A loop proline, flanked in the folded protein by helices and strands, marks the binding site considered here on a MarR family winged helix-turn-helix transcriptional regulator from Sporomusaceae. All structures and binding effects are computed, not measured.

Target sequence: MLTHQFLREVGAVARCVQSLSDVTFKKLTLQRGQFVFLTRICENPGIHLLELSHLLKVDKATTTKAVQKLEAEGYVRKVQNLEDKRMYQLFPTVRAEEAYPELIAEENRYLACCFAGMTKEEQVLAETLLRRIRENIEAEWLEWKTGKGGKAHENS

Starting minibinder, 79 residues: MSEEERRMLQYFRANPRAFFLFGARVAKKLGFSEEVVEIFKEAASYTEEEFRKNADELYRLWRKVLRAYFRSPRYRRFR

That proline, target P45, meets binder M8 and Y11 from helix 1 and F22 from helix 2. Nearby, binder R7 and R25 form salt bridges with target E51 and E97, respectively. Each round mutates the best binder so far, called the reference, which is initially the starting design.

Round 1, L21F: predicted binding deteriorates sharply versus the reference. Binder L21, in helix 2, rests against target E97, whereas the mutant cannot be placed reliably on the target. The rigid aromatic ring may be too bulky for this space, and leucine stays.

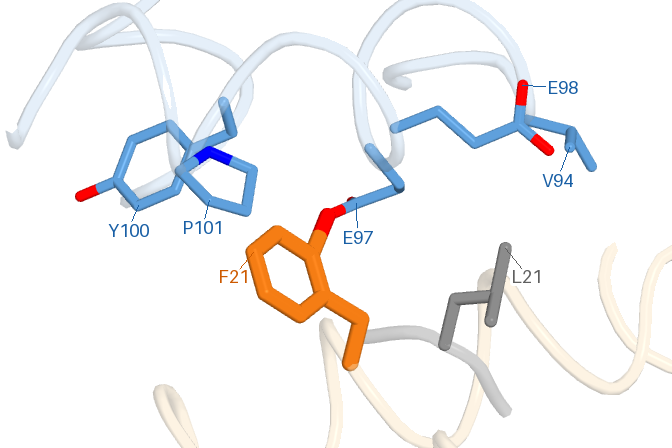
L21F near target V94, E97 and Y100, with the old side chain in gray, the new one in orange and target residues in blue. Throughout, dashed lines are the polar contacts of just the one model drawn; some don't hold up in repeat predictions, and the text doesn't count them.

In round 2, the predicted effect of R17Q, L21Y and R25K on affinity is strongly detrimental. In the reference, these helix 2 residues respectively graze target V94, lie against E97, and engage E97, Y100 and the C42 backbone. The mutant yields no dependable complex and is discarded. Another ring at binder position 21 is a plausible cause, although lysine also offers fewer hydrogen-bonding options than arginine.

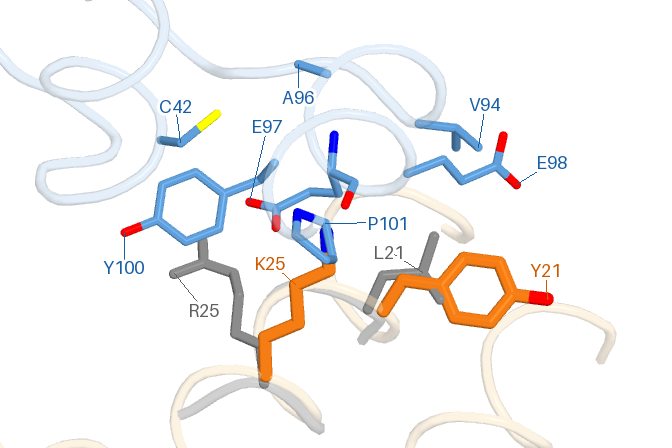
R25K and L21Y, laid onto the earlier design's pose, near target C42, E97 and Y100.

Round 3 modifies the binder through W62A and F78L, and its predicted affinity rises. Binder position 62, in helix 4, makes no lasting target contact before or after. In helix 5, binder F78 leans on target L55, while the smaller leucine only brushes L55 and E43. These contacts do not explain the gain. Both mutations enter the reference.

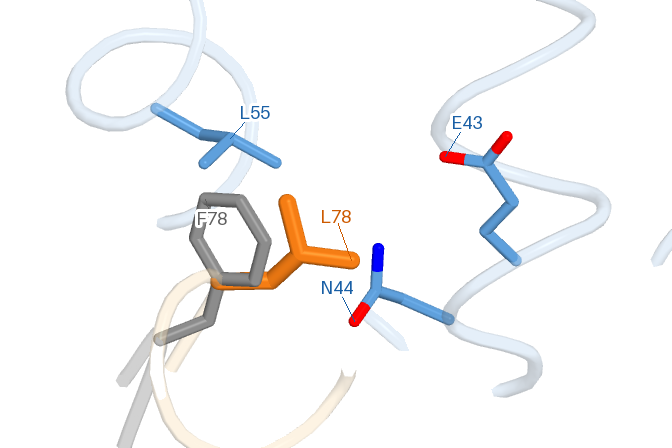
F78L near target E43, N44 and L55.

In round 4, Y11N and F22T are predicted to make a far poorer binder than the reference. Binder Y11 lies against target P45, F91 and P92 and hydrogen-bonds to E97, while binder F22 also covers P45. With small polar replacements, no credible pose emerges, probably because too much nonpolar packing is lost. Neither mutation is kept.

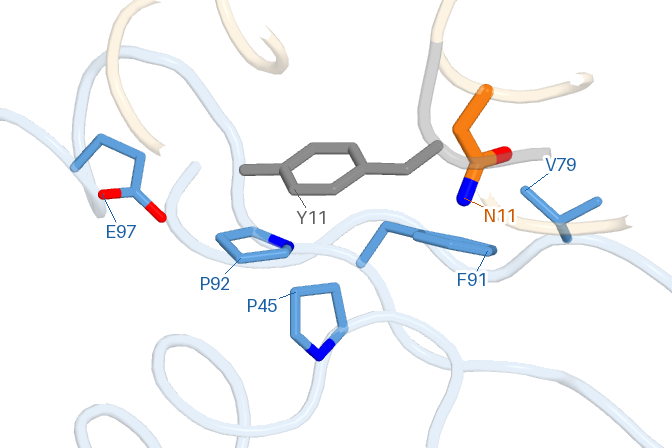
Y11N, laid onto the earlier design's pose, near target P45, F91, P92 and E97.

Round 5 evaluates R13K, K64E and L78F, and the result is modelled as a looser binder. Binder positions 13 (helix 1) and 64 (helix 4) have no persistent target partner, and the restored F78 again meets target L55. Binder R17 gains a salt bridge to target E98, but binder R7 loses its hydrogen bond to the target G46 backbone. No single cause is isolated, and the reference stands.

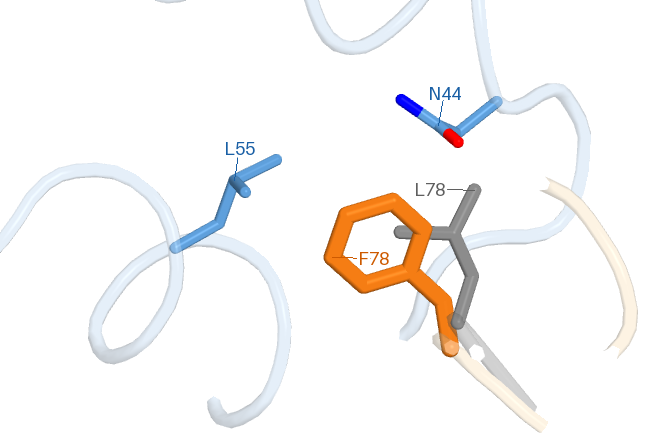
L78F near target N44 and L55, with the old binder laid onto the new pose.

Swapping in R17F and A18N in round 6 is expected to leave a much weaker binder. In helix 2, binder R17 skims target V94 and binder A18 sits against target T93 and V94; the mutant has no trustworthy placement. A polar amide may suit the alanine's niche poorly, but the new ring could equally be responsible. Both are dropped.

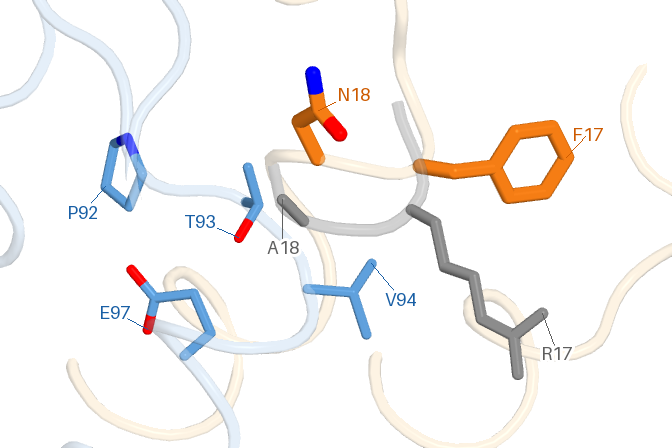
A18N and R17F, laid onto the earlier design's pose, near target T93 and V94.

Round 7, F22R: predicted binding holds steady. Arginine preserves the contact with target P45, reaches E97 and hydrogen-bonds to the C42 backbone. However, binder R7, R25 and Y69 lose their hydrogen bonds to the backbone of target G46, C42 and E43, respectively. Gains and losses appear to cancel, and F22 stays.

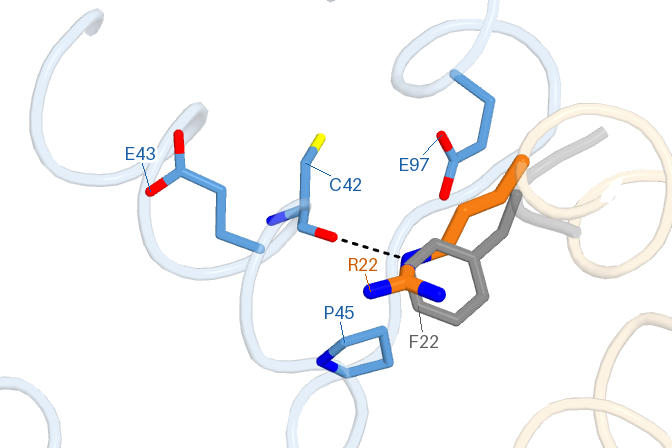
F22R near target C42, P45 and E97.

In round 8, essentially no effect on affinity is expected from F22Y. Either ring covers target P45, suggesting that the added hydroxyl offers little, and binder Y69 loses its hydrogen bond to the target E43 backbone. The reference is unchanged.

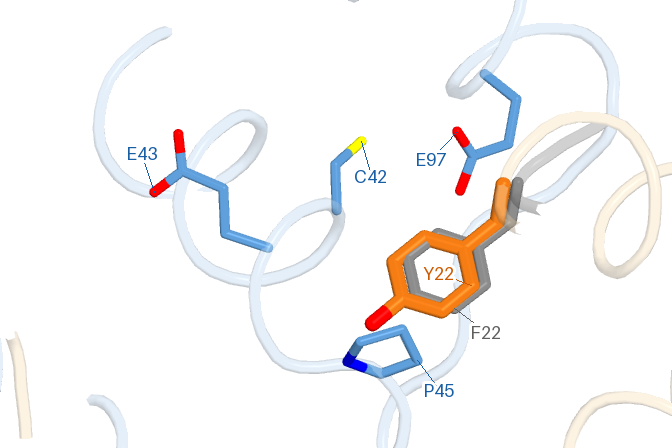
F22Y near target C42, E43, P45 and E97.

Round 9 alters the binder through A18I, and its computed affinity stays about level. The larger side chain adds target P92 and E97 to its existing partners, T93 and V94, but the pose shifts. Binder E4 now meets target H48 and Q89, while binder R7 releases target G46 and E51. The extra bulk seems merely to trade contacts, and alanine is retained.

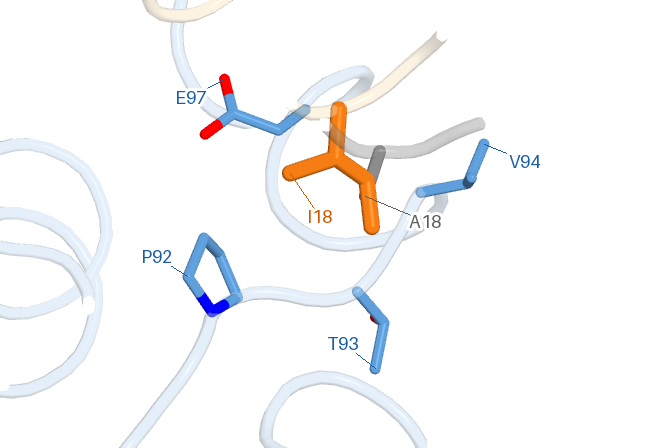
A18I near target P92, T93, V94 and E97.

In round 10, Q10L is predicted to give a better binder than the reference. This helix 1 position gives up a hydrogen bond to target Q89 but stays against F91, whose ring plausibly prefers a nonpolar neighbour. Binder R17 also gains a salt bridge to target E98. The leucine is carried forward.

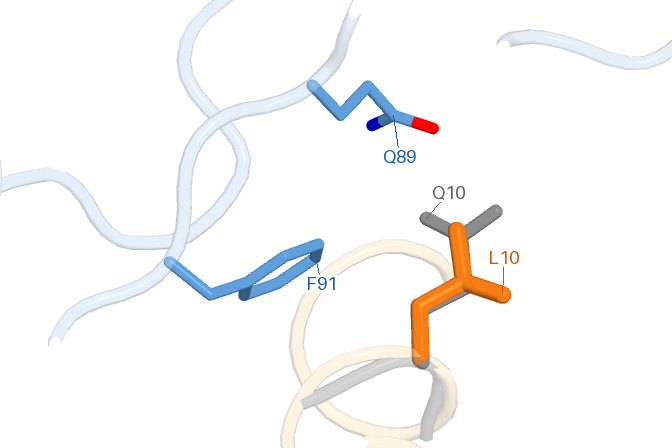
Q10L near target Q89 and F91.

Round 11 tests N15D, R17E and K53E, and the resulting binder is modelled as tighter. Binder N15, in a loop, only grazes target T93 and V94, whereas aspartate forms a salt bridge with target R77. Binder position 17 keeps its contact with target V94 but loses the E98 bridge, and position 53, in helix 4, has no steady partner. The hydrogen bond from binder Y11 moves from target E97 to the P92 backbone, and binder A14 loses its backbone bond to target R77. The new charge pair may drive the gain, though it is not tested alone. All three mutations join the reference.

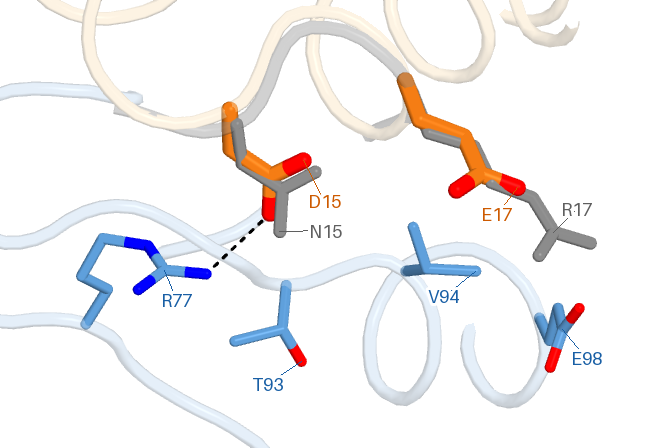
N15D and R17E near target R77, T93, V94 and E98.

Introducing R6E and E17L in round 12 is expected to weaken binding. Binder position 6, in helix 1, has no stable target contact either way, and leucine at 17 touches target V94 less than glutamate does. Binder L78 gains contact with target N44, but binder E3 now lies near target E51, a possible source of repulsion. The pair is rejected.

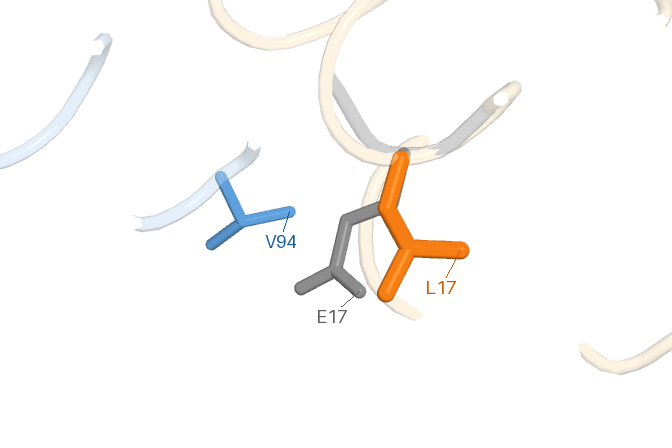
E17L beside target V94.

Round 13, R7F: predicted binding deteriorates. Phenylalanine reaches target P45 but cannot replace the arginine's salt bridge to E51 or its hydrogen bond to the G46 backbone. The pose shifts, bringing binder R6, L9 and L10 against target L82, while binder M8 leaves P45 and Y11 loses its bond to target P92. The arginine, which stays, probably helps to orient helix 1.

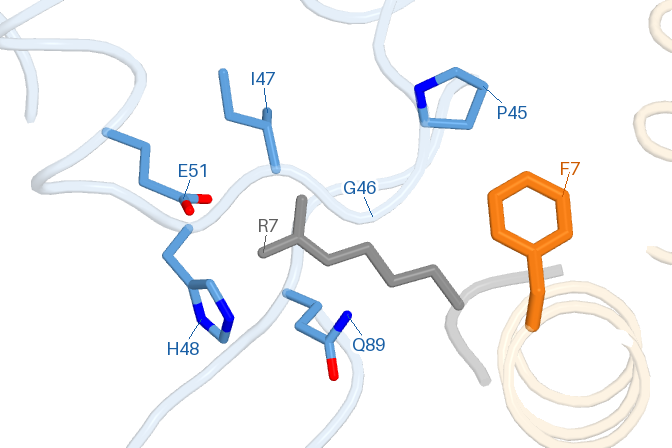
R7F near target P45, G46 and E51.

In round 14, the computed effect of L21M on affinity is negligible. Methionine keeps the leucine's contacts with target V94 and E97 and extends to E98. Its flexible chain may fit where the aromatic rings apparently do not. The reference keeps leucine.

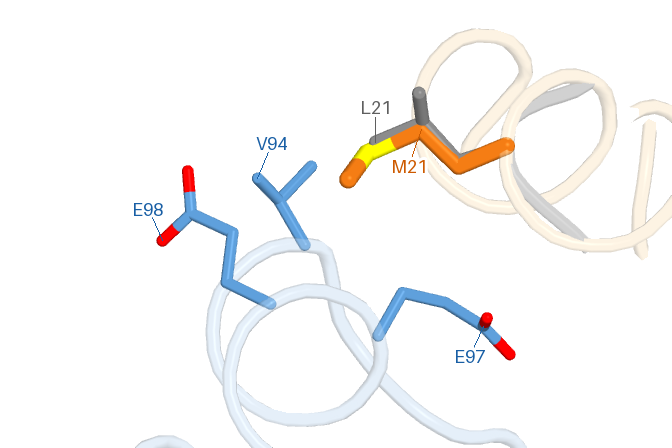
L21M near target V94, E97 and E98.

Round 15 changes the binder through Y11F, and its predicted affinity holds steady. The ring still lies against target P45, F91 and P92, although the hydrogen bond to the P92 backbone disappears. This suggests that the ring matters more than the hydroxyl. Tyrosine remains.

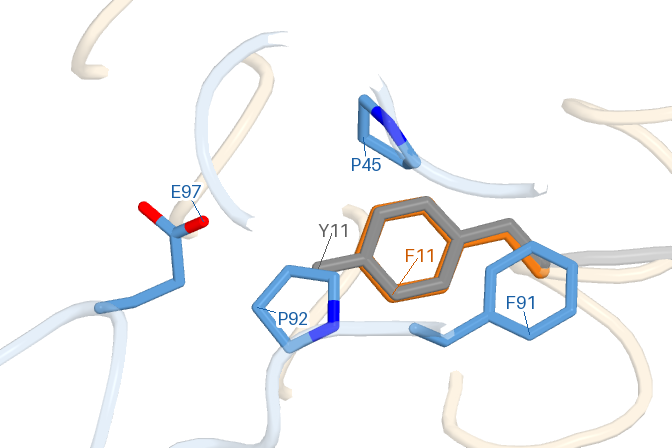
Y11F near target P45, F91 and P92.

In round 16, L21V, F22Y and L78T are predicted to leave a poorer binder. The shorter valine keeps target E97 but loses V94, tyrosine preserves packing with target P45 and E97, and threonine merely skims target L55. Binder Y11 switches its hydrogen bond back to target E97, and binder E17 sits near the like-charged target E98. Since F22Y alone is neutral in round 8, reduced packing at position 21 is a reasonable but unproven explanation. None is adopted.

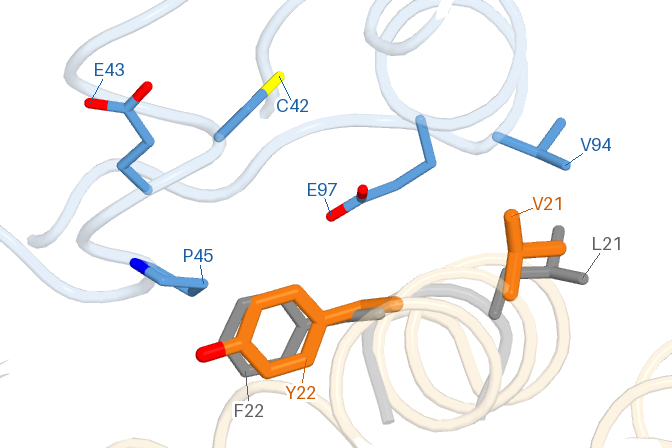
F22Y and L21V near target P45, V94 and E97.

The best design overall carries Q10L, N15D, R17E, K53E, W62A and F78L. Its interface is modelled with confidence, and it is predicted to bind far better than the start.

Final sequence: MSEEERRMLLYFRADPEAFFLFGARVAKKLGFSEEVVEIFKEAASYTEEEFRENADELYRLARKVLRAYFRSPRYRRLR

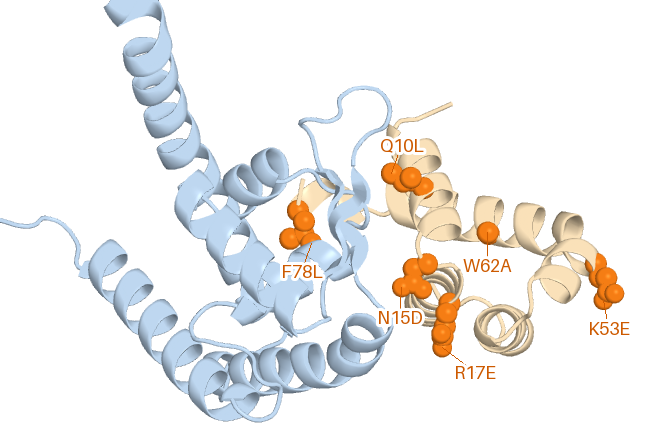
The whole final complex, with the target in pale blue, the binder in pale orange and side chains that differ from the start as orange spheres.

Against this target, the predictions favor a nonpolar centre bordered by complementary charges. The centre takes an aromatic ring at binder position 11 against target P45, F91 and P92, and leucine at 10 against target V79 and F91. Alanine or isoleucine at binder position 18 and leucine or methionine at 21 suit the target surface of T93, V94 and E97. Binder position 22 covers target P45 about equally well with phenylalanine, tyrosine or arginine. At the border, the favored design pairs binder R7, D15 and R25 with target E51, R77 and E97, respectively.

The predictions disfavor aromatic rings at binder positions 7 and 21. With less certainty, because the mutations come in groups, they also argue against small polar residues at 11 and 22, asparagine at 18 alongside phenylalanine at 17, valine at 21, and acidic side chains close to the target's glutamates.